Mutating a nanobody against a bacterial superoxide dismutase domain

Our target was a bacterial superoxide dismutase copper/zinc binding domain-containing protein.

Target sequence: MVYLLSMAVILDGEEKITARAHADLEGDTISGTADFEELQIGTQTLVRITVELSGDPEKLVPGLHAVHIHEKASCEGGFKCAGGHFDPGPAGNTDPDANHPYHAGDLPNIEIGEDGKGKLQCVTTRVTLSPGPLSILEGEGTSLMIHGNPDPYRGGPTGSGISGGPRVACGVVKVV

Starting nanobody, numbered sequentially like the target: EVQLVESGGGLVQAGGSLRLSCVASGITVGTAVLAWYRQPPGNERDWVATINVYETNYADSVKGRFTVSRDNAKNTLYLQMNSLEPEDTATYYCWDVIRDIWGQGTLVTVSS

Structure prediction before any mutation:
């Protein structure tokens, strides 16, 4: 049973910002930003992620939208070149739907209002900006992806689109 | 409160066609994320197709033969199945992906 090991982390110590990264998000009549701040608190490394979006409500439909870090630093090919969800390591699985919601890059939904705007701020322990096995700035890099569907936090068959389906905005994550 | 009711199943010869219907209540088919799954006899449910406001995606095994559509006035999702093969024999289910609600299923039997 591994659930007890991943329930919470102890935050004991002064907060220090150890790295920053940024992505400019672009889609069809959609724009926004994702800002990443790596925090060191005692022995813990966390990444605070702030996503802001604005778009035409007909293209960025009001409601919840899935947000994920993808395994490649490319938004080319209608966002297909971003690959699957970031999930590093020798036993990682980047298949967006079959390994969902267990990817290191899986994040909470962003809520978009009727005015086509939304903001998400979340914290994750599953990625880093500093060098290491969980770094989103090493290797092939990563991209931040906004999906058309809400994330129900359930997996399904490869290709089903259950994790978020269509990709509607994307930005390559870059060190700042 | 949310219900999905499938119909249109039956016996059909290989090469034939059927159209399945999924009538919804408690949700709006035109904006929902809906899927078709099928369960072959003695097997687990397999994904067939998913539709949302942006696109429709199909399993490789049915691409080019099956088409999903909606009738918003009747609040109904359809699965048009053409060029049916014996391997398509299954109980077909409609699923509201976000709310995790399934219909009762409708049996399709494809004879050789």

Nothing here was measured at the bench: the structures, and every change in binding, came from computational prediction.

In round one, the nanobody received Y54E in CDR2 and D100Q in CDR3, trading an aromatic ring for an acid and an acid for an amide. Neither original residue had known partners, because the starting design could not be placed reliably on the target. Predicted affinity fell. The mutant's position was uncertain too, and the effects of the two mutations could not be separated.

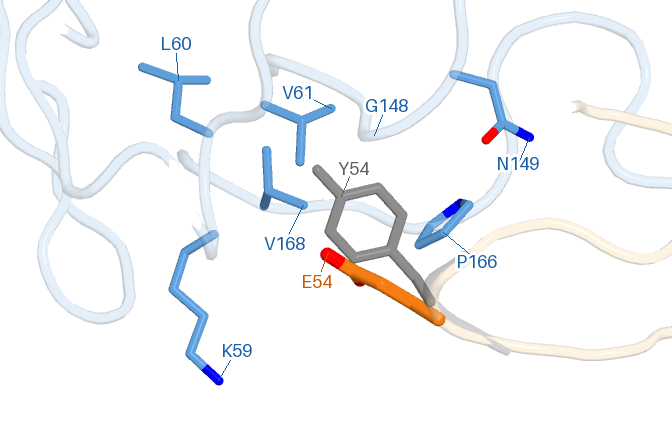
Y54E near target K59, V61, N149 and P166, with the old side chain in gray, the new one in orange and target residues in blue. These views use one predicted model apiece and draw its polar contacts as dashes; the text follows the consensus of the predictions, so the two can differ.

Round two tried D100Y alone, replacing a short, negatively charged side chain of unknown contacts with a large aromatic one. The result was a predicted loss. No dependable binding geometry emerged, so we could not say whether charge or size mattered.

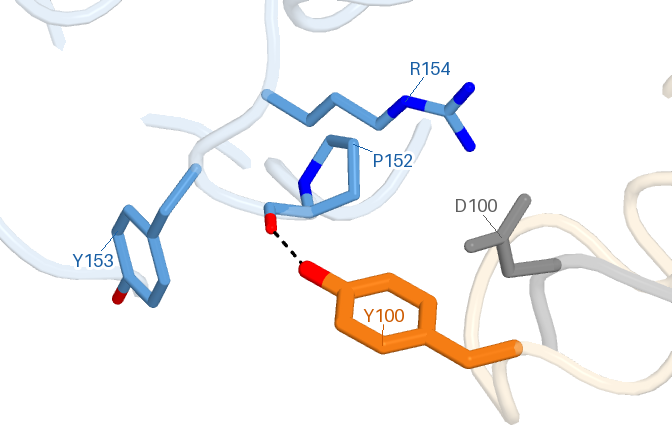
D100Y with target P152, Y153 and R154.

Round three made Y54W in CDR2. The tyrosine, which had no established partner, gave up its hydroxyl for a broader ring system. This design scored below the start and also lacked a reliable pose. Extra aromatic surface here was apparently not enough to anchor the nanobody.

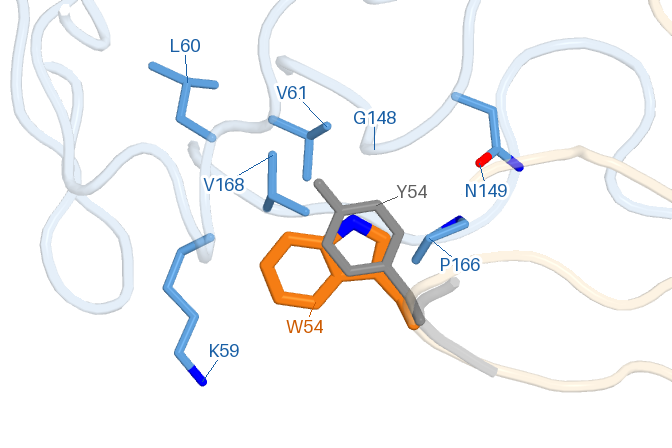
Y54W beside target K59, L60, V61, P166 and V168.

In round four, the same unplaced tyrosine became glutamine, Y54Q, which kept the ability to hydrogen bond but dropped the ring. Predicted affinity went down, with the pose still unresolved. Tyrosine now compared favorably with both a larger aromatic and a flexible amide, though no contacts explained why.

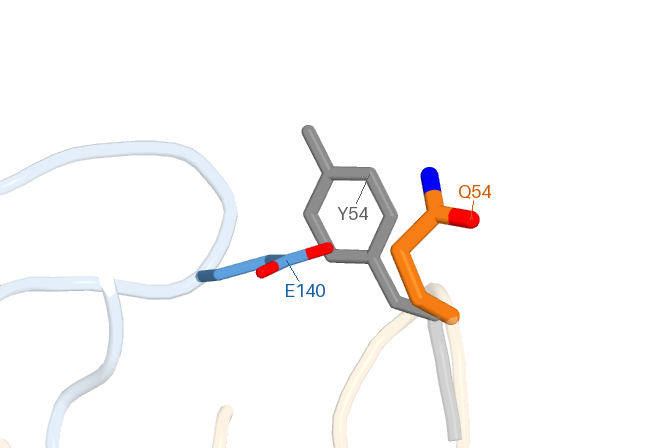
Y54Q and target E140, with the old binder laid onto the new pose.

Round five moved along CDR2 to N52E, lengthening the side chain and adding a negative charge. What the asparagine touched was unknown. The mutant scored below the starting design, and the model offered no trustworthy interface in which to look for a cause.

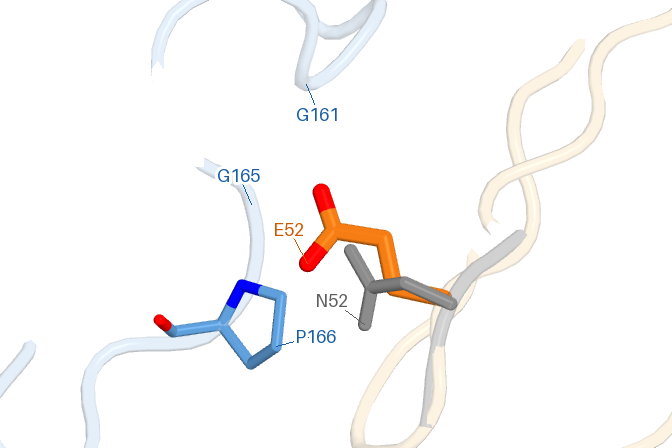
N52E near target G161, G165 and P166, with the old binder overlaid on the new pose.

Round six paired two conservative CDR2 mutations at positions without defined contacts. N52Q extended the amide by a carbon, and Y54F removed the tyrosine's hydroxyl. Together they brought a predicted loss. The placement remained doubtful, and either mutation could have been responsible.

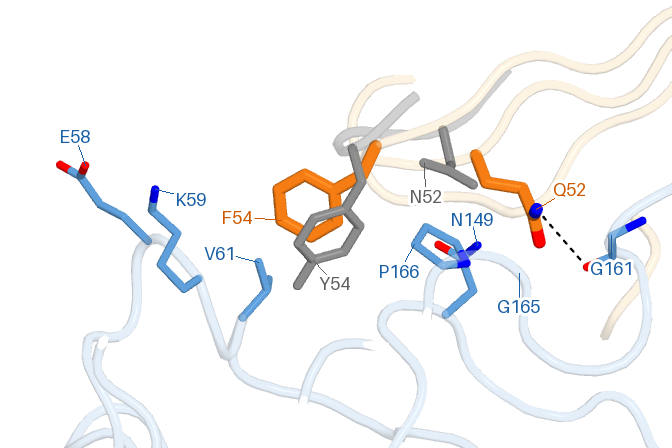
N52Q and Y54F among target E58, K59, V61, N149 and P166.

For round seven we turned to CDR1, where V33Q swapped a compact, branched hydrophobic residue for a longer polar one. The valine had no assigned partner. Predicted affinity dropped, and the glutamine could not be tied confidently to any part of the target.

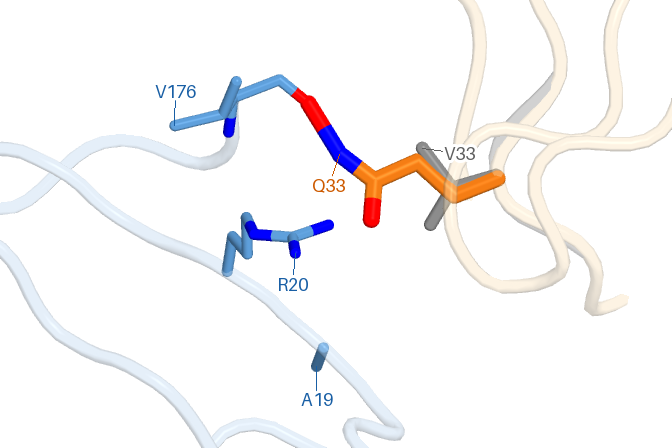
V33Q with target A19, R20 and V176, the old binder superimposed on the new pose.

Round eight put a ring in place of that valine with V33Y, again with no known contacts to start from. It scored below the start and produced no firm pose. Both replacements at this position were larger than valine, which hinted at limited room, but no reliable structure backed that inference.

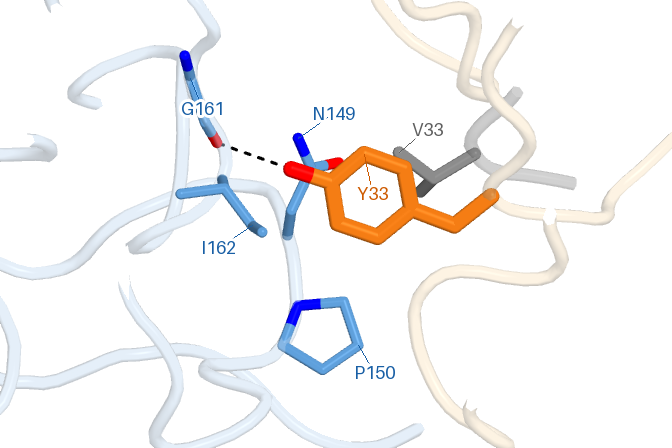
V33Y alongside target N149, P150, G161 and I162.

Round nine combined T50Y and Y54N, adding a ring at one CDR2 position and removing one at another. Neither old side chain had a settled place on the target. The outcome was a predicted loss, and with the complex still ill defined, its cause stayed open.

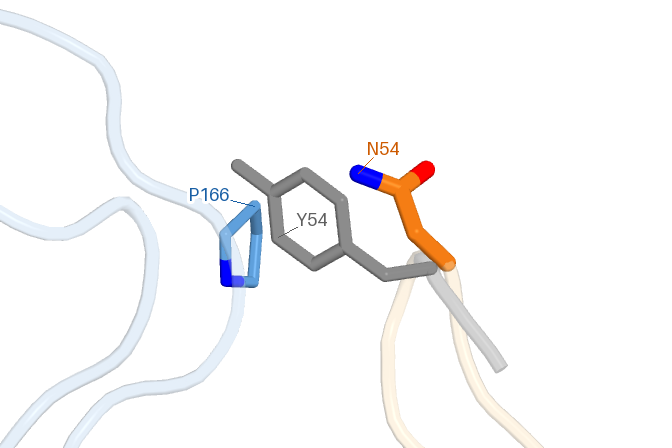
Y54N and target P166, with the old binder laid over the new pose.

In round ten, W95D replaced a bulky tryptophan at the base of CDR3, its partners undetermined, with a small acid. Predicted affinity fell. Such a swap removes a great deal of hydrophobic surface, but without a credible pose we could not tell whether that mattered to the interface.

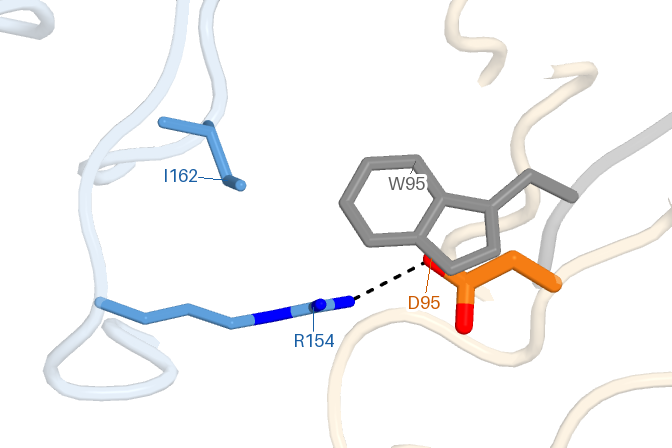
W95D with target R154 and I162.

Round eleven changed two CDR3 residues whose contacts were unknown: V97Y added bulk, and D100Q removed a charge. The pair scored below the start, which remained the working design. Here too, the model gave no dependable arrangement to interpret.

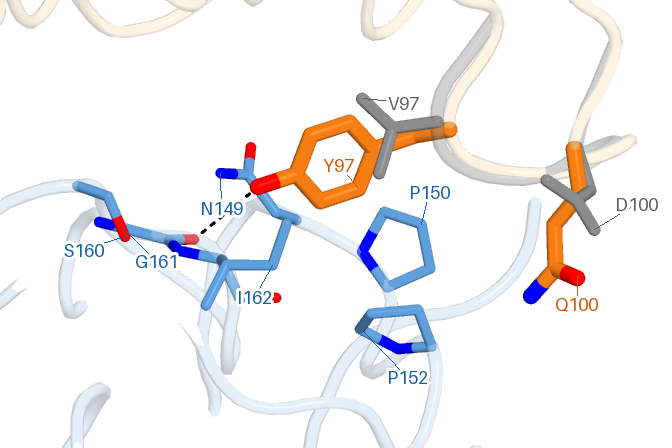
V97Y and D100Q near target N149, P150, P152 and I162, with the old binder overlaid on the new pose.

Round twelve made V53Y, exchanging a CDR2 valine with no identified partner for a longer, aromatic side chain. Predicted affinity rose, and this became the working design. The nanobody now had a defined pose, in which Y53 hydrogen bonded to the backbone of target E58 and lay against target V61. Tyrosine probably suited this loop because it offered both a ring to cover a hydrophobic side chain and a polar group that could reach exposed backbone. Valine had neither the reach nor the hydroxyl.

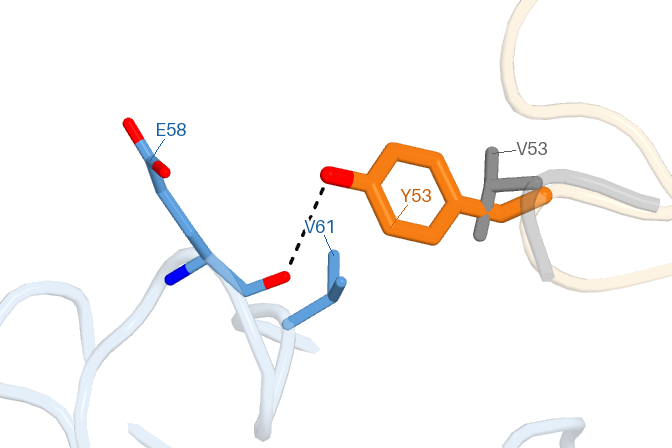
V53Y beside target E58 and V61.

Round thirteen added T31A in CDR1 and W95Y in CDR3. The threonine had no consistent contact with the target, while the tryptophan only grazed target R154 and I162. The pair delivered a predicted gain, and both mutations were carried forward. A31 still had no stable partner, and Y95 just brushed R154, having lost the touch on I162. These contacts did not account for the gain. Smaller side chains might have helped the loops settle, but neither mutation was tested alone.

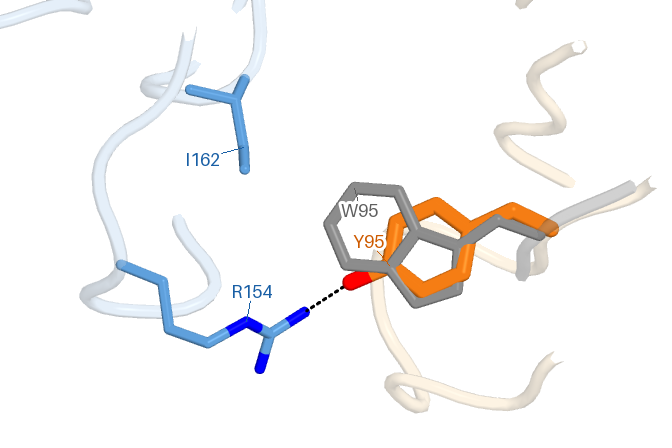
W95Y next to target R154 and I162.

In round fourteen, N52D turned a CDR2 amide into an acid of nearly the same shape. The asparagine had been resting against target N149 and P166. Predicted affinity rose sharply, and the mutation joined the working design. D52 kept that packing and added a hydrogen bond to N149. A carboxylate is a strong hydrogen bond acceptor, so the likely explanation was better polar pairing with no change in fit. The longer glutamate had brought a predicted loss in round five, which could mean that reach mattered as well as charge, although that test came before Y53 and a defined pose.

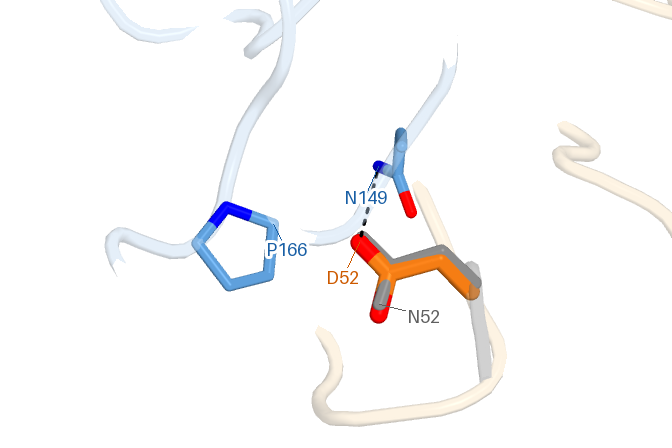
N52D with target N149 and P166.

Round fifteen tried D52W, putting the largest side chain where aspartate had hydrogen bonded to target N149 and nestled against N149 and P166. The predicted loss was large, and the working design kept its aspartate. With tryptophan, the nanobody no longer had a reliable pose at all. The ring could not accept a hydrogen bond as the carboxylate had, and it probably crowded a site that suited a short residue.

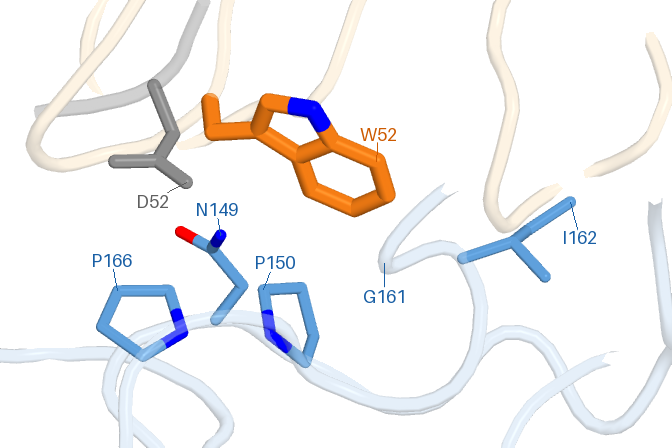
D52W amid target N149, P150, G161, I162 and P166.

Round sixteen made Y95S and I98D in CDR3. The tyrosine had only skimmed target R154, whereas the isoleucine had packed against target P150 and P152. This version scored below the working design and was set aside. S95 made no lasting contact, and D98 kept P150 but lost P152. Elsewhere, nanobody D100 formed a new salt bridge with target R154, yet that did not make up the difference. Proline rings offer mostly nonpolar surface, so an acid was plausibly a poorer partner for them than isoleucine, although losing the ring at position 95 might also have contributed.

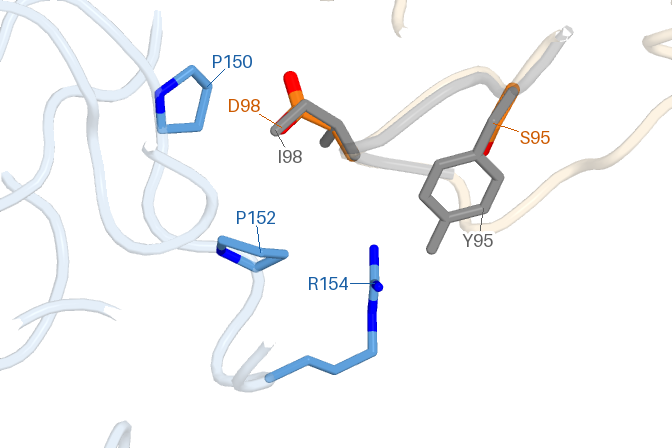
Y95S and I98D with target P150, P152 and R154.

The best design overall was the one from round fourteen, carrying T31A, N52D, V53Y and W95Y. It scored far above the start, and its interface was modelled with confidence.

Final nanobody: EVQLVESGGGLVQAGGSLRLSCVASGITVGAAVLAWYRQPPGNERDWVATIDYYETNYADSVKGRFTVSRDNAKNTLYLQMNSLEPEDTATYYCYDVIRDIWGQGTLVTVSS

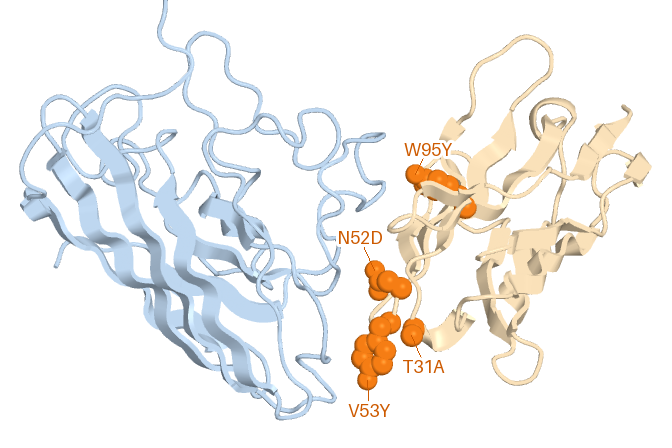
The whole final complex, with the target in pale blue, the nanobody in pale orange and side chains that differ from the start as orange spheres.

So what did this target want from a binder? The predictions favored a surface fitted mostly to its loops, with the clearest evidence in CDR2. Position 52 did best with a short acid that hydrogen bonded to target N149 and packed against P166. Position 53 favored tyrosine, reaching the backbone of target E58 while covering V61. Nanobody Y54 made a similar combination, hydrogen bonding to the backbone of target K59 and packing against K59, G148, P166 and V168. Every design that replaced it scored lower, though all lacked a reliable pose.

Around that center, nanobody T50 hydrogen bonded to the backbone of target S160, E55 rested on target P166, and V33 lay against target N149. The framework residue W47 covered target P157, G159 and S160. In CDR3, I98 supplied a hydrophobic partner for target P150 and P152, V97 packed on target I162 and hydrogen bonded to R154 through its own backbone, and D100 leaned against that same arginine. These roles rested mainly on the final model, since none was tested alone in a well-placed design.

Above all, the predictions argued against bulk at position 52. More tentatively, they favored keeping tyrosine at 54, valine at 33, an aromatic at 95 and a nonpolar side chain at 98, and they gave no support to trading CDR3 packing for a salt bridge.